Shaping a minibinder for a fatty acid-binding protein

The target was a liver-like fatty acid-binding protein from Enteropneusta, possibly a single domain of it.

Target sequence: MAGCDTADLVGKWELVRHENSEALFAAIGVPEELRQKMAAIKNTMDIQEQDGDWVITETTFPGQPDRVQKFRLGQEEELPTLFGKRKCIVTLEGGKLMNRSANPEEPIEFVGCREVINGELVVKAILPKKDVVGTAYYAKIG

Starting binder sequence: MRLEAAKKIVRFFKTSGIETNAKNIKYYVHKAGLSLDEIKEVVKRLFPYLDEFQINVYAEMVQ

Computed backbone of the complex, before any changes:
């Protein structure tokens, strides 16, 4: 039975602030000039779920298409991530949408976390082997 | 696409000691006359963790 309480996550969200994003992108080797462009972007994230099918649509850069992730919980999917296209498994754990790389042998092991705290969508990108966490905060816009 | 031309530039940056930045990448891809698609291949190989949108944007910066 698909009786999920996902209402807090579902909606349209706009980036309002972030923490430690420069260190995150530097740790994975994103060129400085590109990091500057990324820091200037006010992106949006649209999170939708219907009958176990999740769709997360995120703006990227002016003139570029959106990043679209489509998945079902617990199933291995190849998803476009901030670290490139990766095989991932997404789970819902205590109101947190957790995205983990499915292959621990990949050069970058990452964990993604999306949760709503005090009405804000909090999105963390975690690189455990590099001891780096980048956090982005979104306000609901619809 | 001249994939071997892109690979030669990547190998040059990985062996020469020249700083891998936008200014230097632009100089050598322009000198070699690479197309945008060839430049994207250079960027992808130099920065293997960029997503496709980041590759596109950076390739345009160095075109």
């Amino acid at each position: 039975m698909a009786g999920c309480d996902t209402a807090d996550l579902v909606g349209k969200w706009e980036l309002v602030r972030h923490e430690n994003s420069e260190a995150l992108f530097a740790a994975i080797g994103v060129p400085e000039e590109l990091r500057q462009k990324m820091a200037a972007i006010k992106n949006t994230m649209d999170i939708q779920e219907q009958d176990g099918d999740w769709v997360i649509t995120e703006t990227t850069f002016p003139g570029q298409p959106d990043r679209v992730q489509k998945f079902r919980l617990g199933q291995e999917e190849e998803l476009p991530t901030l670290f490139g296209k990766r095989k991932c498994i997404v789970t819902l754990e205590g109101g947190k949408l957790m995205n983990r790389s499915a292959n621990p042998e990949e050069p970058i092991e990452f964990v993604g976390c999306r949760e709503v705290i005090n009405g804000e969508l909090v999105v963390k990108a975690i690189l455990p082997k590099k001891d780096v966490v980048g956090t982005a905060y979104y306000a609901k816009i619809g | 696409m001249r994939l071997e031309a892109a690979k030669k530039i990547v190998r040059f940056f990985k062996t020469s000691g020249i700083e891998t930045n936008a200014k230097n990448i632009k100089y050598y891809v322009h000198k070699a006359g690479l197309s945008l698609d060839e430049i994207k291949e250079v960027v992808k190989r130099l920065f293997p963790y960029l997503d496709e949108f980041q590759i596109n944007v950076y390739a345009e910066m160095v075109q």

All structures were computed, and every effect came from comparing predicted interfaces, with nothing measured.

The first candidate swapped F to A at position 53, in the binder's fourth helix, and was predicted to boost binding. The phenylalanine had lain against target T60, F61, P65, D66 and R67, whereas alanine touched T60 and Q64. Binder Q54 also lost contact with target F61. A smaller footprint did better, perhaps because the ring had crowded this target loop. This candidate became the template, the best design so far and the base for further swaps.

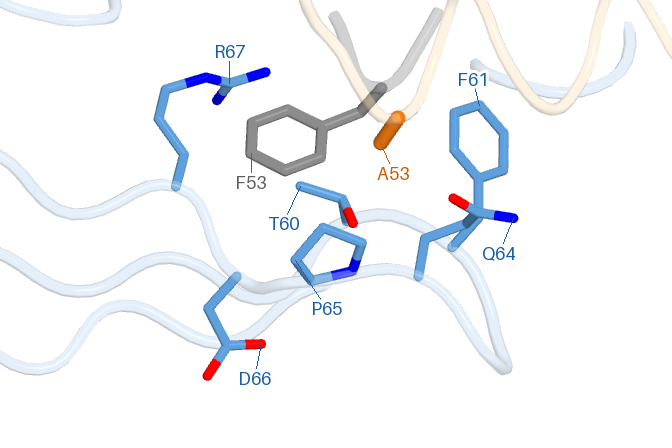
F to A at binder position 53 near target T60, F61, Q64 and P65, with the old side chain gray, the new one orange and the target's residues blue. The close-ups each come from a single predicted structure, whose polar contacts are dashed; the text counts only contacts that most of the models share.

Next came L to F at position 50, in a binder loop, with V to Q at position 57, in the fourth helix. Predicted binding was greatly diminished, and no reliable pose emerged. L50 had rested on target V30, P31 and L34, and V57 on target L34, K37, F61 and Q64. Extra bulk or a polar amide could each have upset these largely greasy sites.

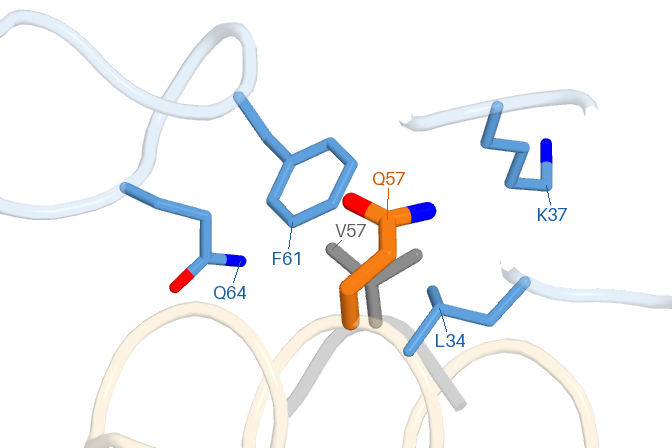
V to Q at position 57, with target L34, K37, F61 and Q64.

Swapping Y to F at loop position 49 and Q to M at helix position 54 left predicted binding about the same. The tyrosine had touched target F83, R86, P107 and I108, with a backbone hydrogen bond to G84. Phenylalanine kept only R86 and I108. Methionine met target L34 and M38 just as glutamine had, and binder A53 gained target F61. The template stayed.

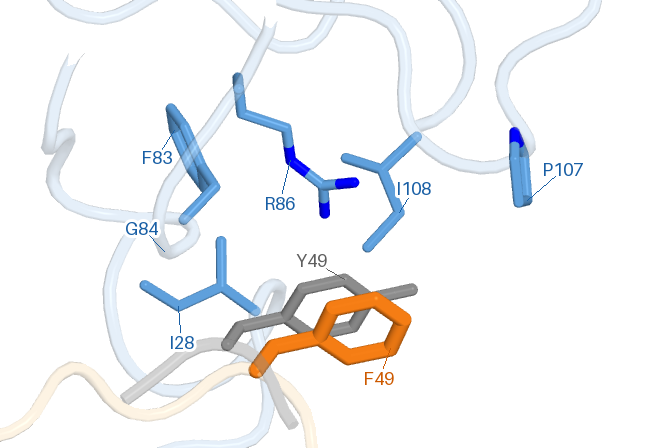
Y to F at position 49, with target F83, G84, R86, P107 and I108.

Another candidate paired E to D at position 52 with Y to I at position 58, both in the fourth helix. It was predicted to diminish binding sharply. E52 had only grazed target P65, and aspartate made no lasting contact. Isoleucine still met target P31 and L34, as tyrosine had, but binder L50 lost target P31 and binder M61 lost target L34. The flat ring may have helped seat its neighbours, though the two swaps could not be separated.

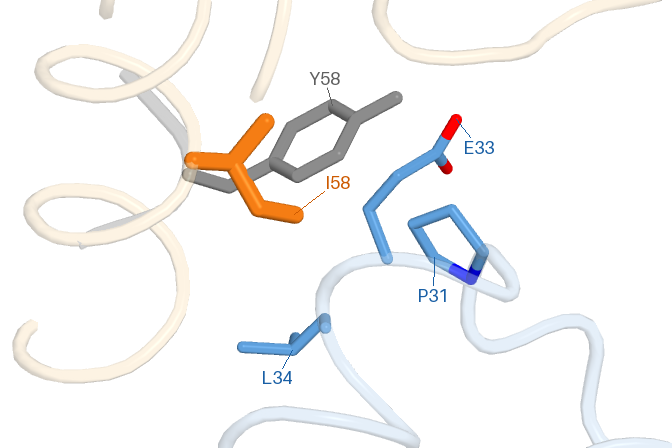
Y to I at position 58, with target P31, E33 and L34.

On its own, L to D at position 50 was predicted to diminish binding greatly. Aspartate left the leucine's site on target V30, P31 and L34 and merely brushed F83, G84 and K85. Next door, binder Y49 lost its hydrogen bond to target G84 and its contacts with R86 and I108. A charged group is costly to bury against hydrocarbon, which probably displaced the loop.

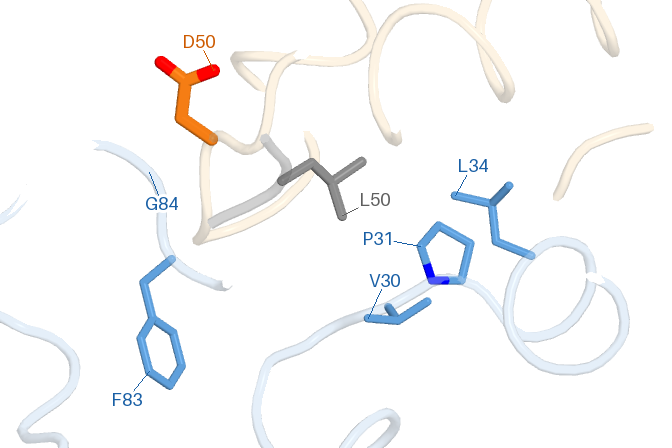
L to D at position 50, with target V30, P31, L34, F83 and G84.

In the same binder loop, F to D at position 47 was combined with Y to F at position 49, and predicted binding diminished. Aspartate still touched target P31, while F49 retained target F83, I108 and the G84 bond. Elsewhere, binder A22 lost its backbone hydrogen bond to target E33, and binder L50 and M61 each gave up some packing. A carboxylate seemed a poor replacement for a ring against proline, although it was not tried alone.

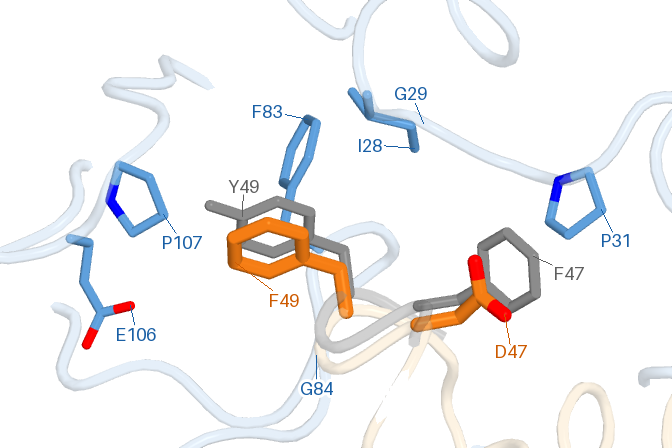
Y to F at position 49 and F to D at position 47, with target P31, F83, G84 and P107.

Then came F to K at position 47 and D to E at loop position 51. The pair was predicted to diminish binding severely, and the binder could not be placed with confidence. In the template, F47 covered target P31 and D51 formed a salt bridge with target R67. Lysine put charge at a nonpolar contact, while glutamate kept the acid but lengthened its reach. Either might have been responsible.

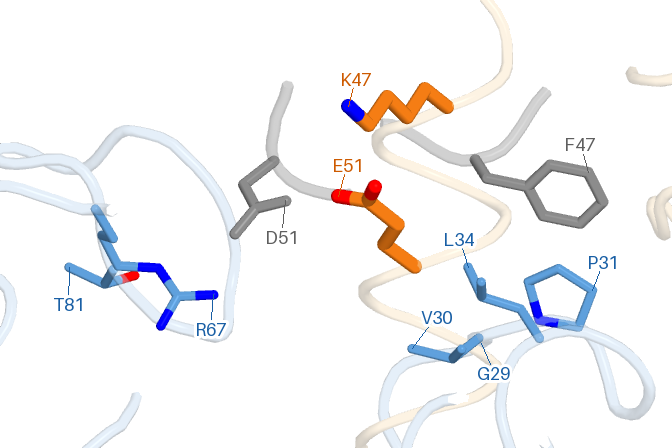
F to K at position 47 and D to E at position 51, laid onto the template's pose, with target P31 and R67.

A to L at position 22, in the second helix, together with Y to F at position 49, was predicted to boost binding. Leucine lay against target E33 without the backbone hydrogen bond that alanine had made. F49 kept target F83 and the G84 bond, and traded R86, P107 and I108 for I28. More nonpolar surface at either site may have helped, but neither swap could claim the gain alone. Both entered the template.

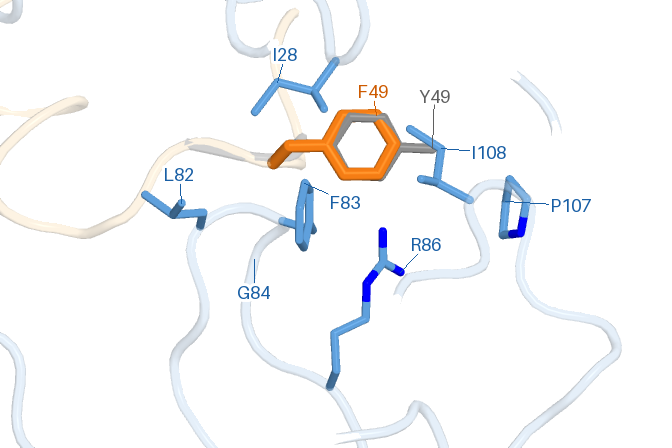
Y to F at position 49, with target I28, F83, G84, R86, P107 and I108.

With V to T at position 57 and Y to M at position 58, the model predicted greatly diminished binding. Threonine held target L34 and F61 but let go of K37 and Q64. Methionine kept the tyrosine's partners, target P31 and L34. Binder Q54 lost target L34, while binder L22 gained target P31. Threonine is close to valine in shape, so its polarity was one suspect, and the missing ring at 58 was another.

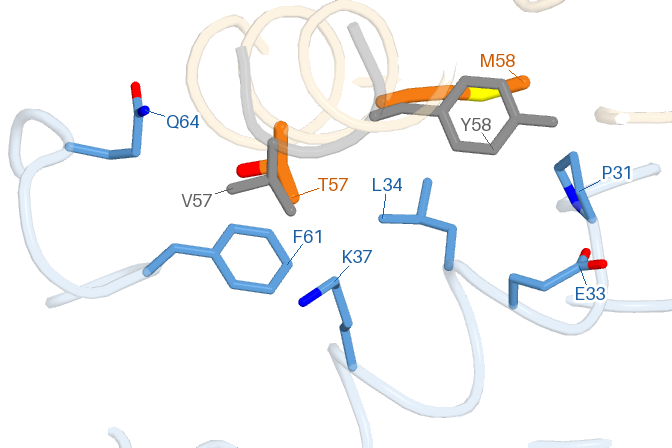
V to T at position 57 and Y to M at position 58, with target P31, L34, K37, F61 and Q64.

The single swap L to N at position 50 was predicted to diminish binding steeply. Asparagine gave up the leucine's contact with target L34 and hydrogen-bonded to the backbone of target I28, and the pose shifted. Binder P48 gained a hydrogen bond to target R86, but binder F49 lost target F83 and G84. As with aspartate, a polar group apparently could not replace the hydrophobic packing, even with new hydrogen bonds.

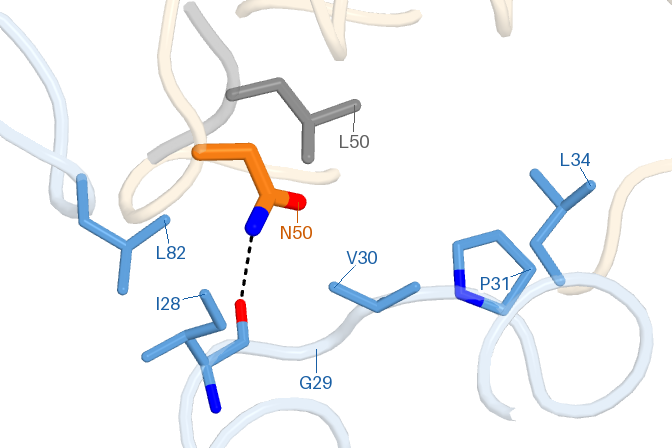
L to N at position 50, with target I28, V30, P31 and L34.

In the fourth helix, A to L at position 53 came with E to D at position 60. A large drop in binding was predicted. Leucine touched target T60 and P65 where alanine had touched T60 and Q64, and binder F49 lost target F83. Binder E60 had only skimmed target Q64, and aspartate had no stable partner. The result fitted the idea of limited room at 53, without excluding a cost from the shorter acid.

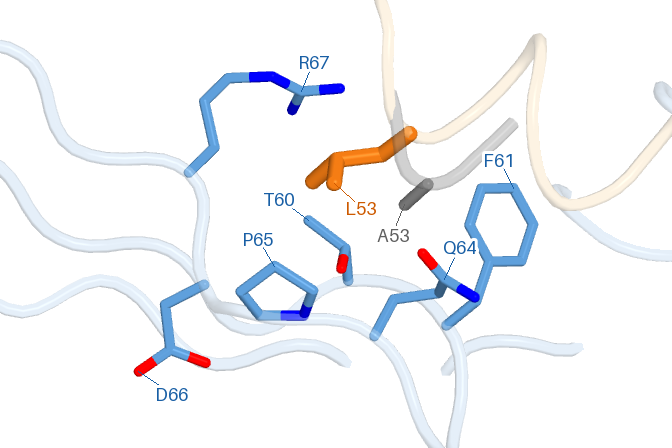
A to L at position 53, with target T60, F61, Q64 and P65.

Changing L to Y at position 22 and F to E at position 49 was predicted to diminish binding. Tyrosine met target E33, as leucine had. Glutamate preserved the bond to target G84, which needs only backbone atoms, but exchanged target I28 and F83 for G29. Losing that hydrophobic contact was a plausible cause, with the tyrosine's share unknown.

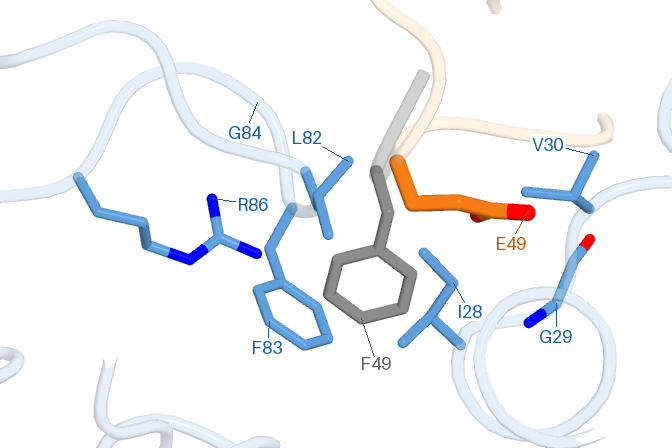
F to E at position 49, with target I28, G29, F83 and G84.

The next candidate carried N to S at position 56 and M to G at position 61, both in the fourth helix. Binding was predicted to diminish greatly. N56 had hydrogen-bonded to target Q64, which the shorter serine hardly reached. Binder M61 had lain along target E33 and K37, and glycine held on to neither. Glycine also tends to weaken helices, so there were several possible costs.

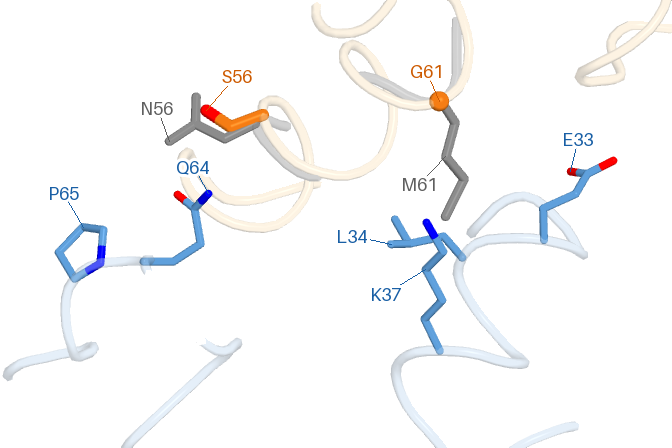
M to G at position 61 and N to S at position 56, with target E33, K37 and Q64.

E to H at position 52 with Y to F at position 58 made no clear difference to predicted binding. Histidine took over the contact with target P65, and phenylalanine stayed on target P31 and L34, although binder Q54 lost target L34. This suggested that the hydroxyl at 58 was dispensable as long as a ring remained. The template was kept.

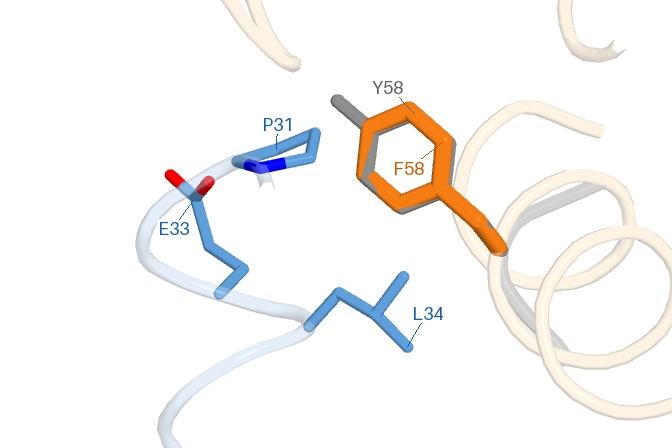
Y to F at position 58, with target P31, E33 and L34.

For A to V at position 53 plus Y to S at position 58, the prediction was strongly diminished binding. Valine left target T60, kept Q64 and added F61 and P65. Serine lost target P31 and scarcely reached L34, and binder F49 came away from target F83 and G84. Added bulk at 53 and lost coverage at 58 could both have contributed.

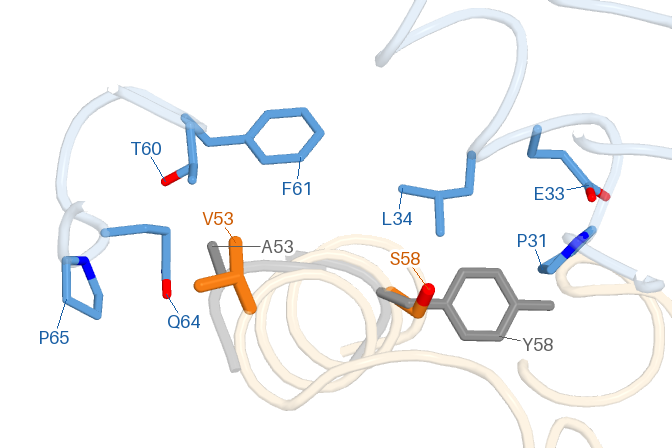
A to V at position 53 and Y to S at position 58, with target P31, L34, T60, F61, Q64 and P65.

Swapping Q to I at position 54 and V to Y at position 57 was predicted to diminish binding heavily. Isoleucine kept target M38 but traded L34 for F61, and tyrosine lost the valine's contact with target Q64. Binder L50 moved from target L34 to I28, and binder F49 lost target F83 and G84. Such scattered changes suggested that the helix sat differently, perhaps propped up by the large ring.

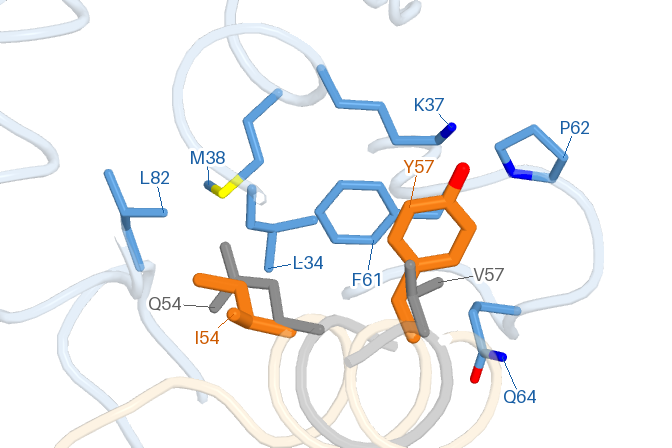
V to Y at position 57 and Q to I at position 54, with target L34, K37, M38, F61 and Q64.

In the binder's first helix, I to V at position 9 and V to A at position 10 were together predicted to boost binding. Neither position had a persistent target contact before or after, so the contacts did not explain the gain. Smaller side chains may have altered the binder's own packing. Both swaps joined the template.

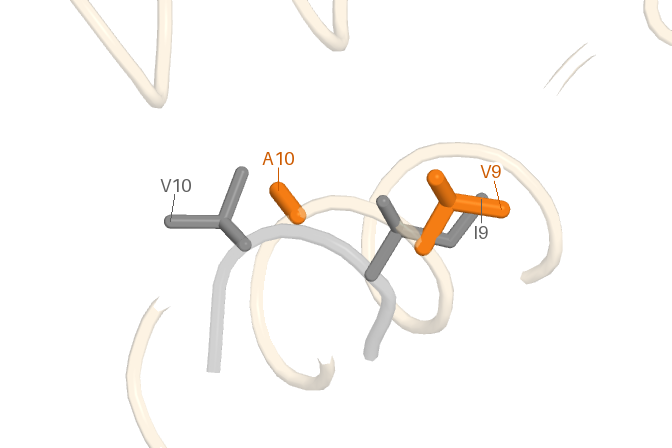
I to V at position 9 and V to A at position 10, with no target residue close enough to be drawn.

With I to V at position 55, predicted binding was essentially unchanged. Although this position lay in the fourth helix, neither side chain made steady contact with the target, which probably explained why losing a carbon mattered little. The swap was not carried forward.

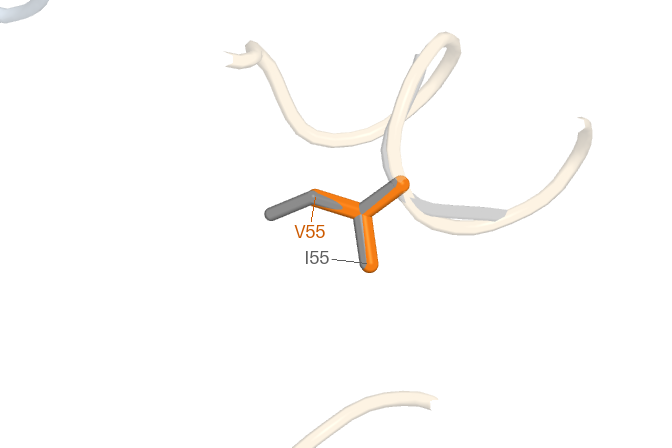
I to V at position 55, with no target residue close enough to be drawn.

F to L at position 49 was predicted to diminish binding. In the current template the ring spanned target I28, G29, V30 and F83, whereas leucine touched I28 and I108. Binder L50 and Q54 gained some packing, and binder E52 lost target P65. Since this swap stood alone, it suggested that hydrophobicity was not enough here and that the ring's broad face mattered.

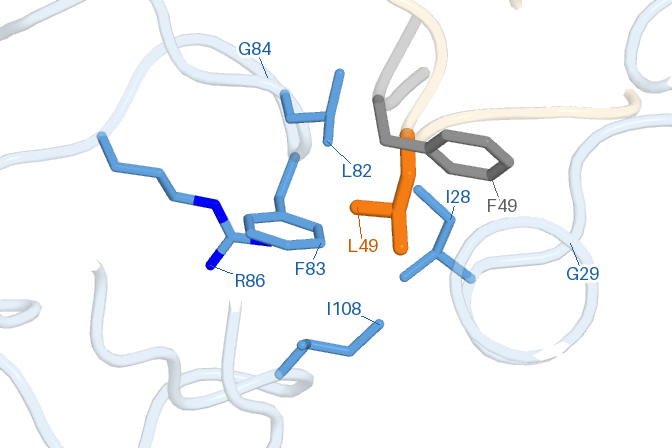
F to L at position 49, with target I28, G29, F83 and I108.

The best design overall was therefore the template carrying I to V at position 9, V to A at 10, A to L at 22, Y to F at 49 and F to A at 53. It had a confidently modelled interface and was predicted to bind far better than the start.

Final binder sequence: MRLEAAKKVARFFKTSGIETNLKNIKYYVHKAGLSLDEIKEVVKRLFPFLDEAQINVYAEMVQ

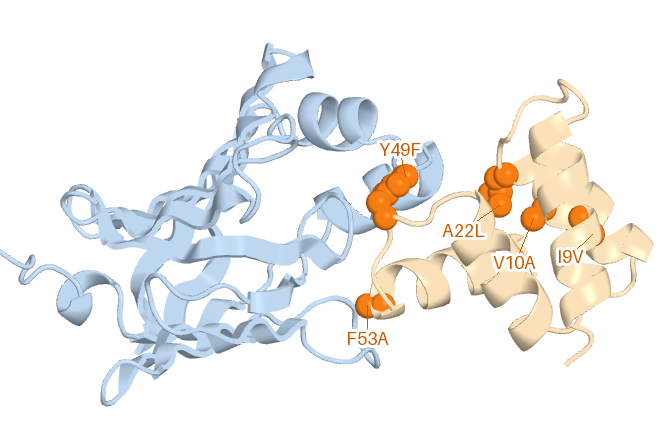
The whole final complex, with the target pale blue, the binder pale orange and the side chains that differ from the start as orange spheres.

For this target, the predictions favored a binder that covered the hydrophobic surface around target V30, P31, L34 and F61 with one loop and the following helix. Single swaps gave the clearest guidance: leucine over a polar residue at binder position 50, against target L34; phenylalanine over leucine at 49, against target I28 and F83; and alanine over phenylalanine at 53, beside target T60 and Q64.

Paired swaps pointed less firmly to rings at binder positions 47 and 58 over target P31, a compact nonpolar valine at 57, asparagine at 56 to hydrogen-bond with target Q64, and leucine at 22 and methionine at 61 along target E33. The predictions argued against charge at 47, 49 or 50, bulk at 53, extra size or polarity at 57, and loss of the ring at 58, even when such changes brought new contacts.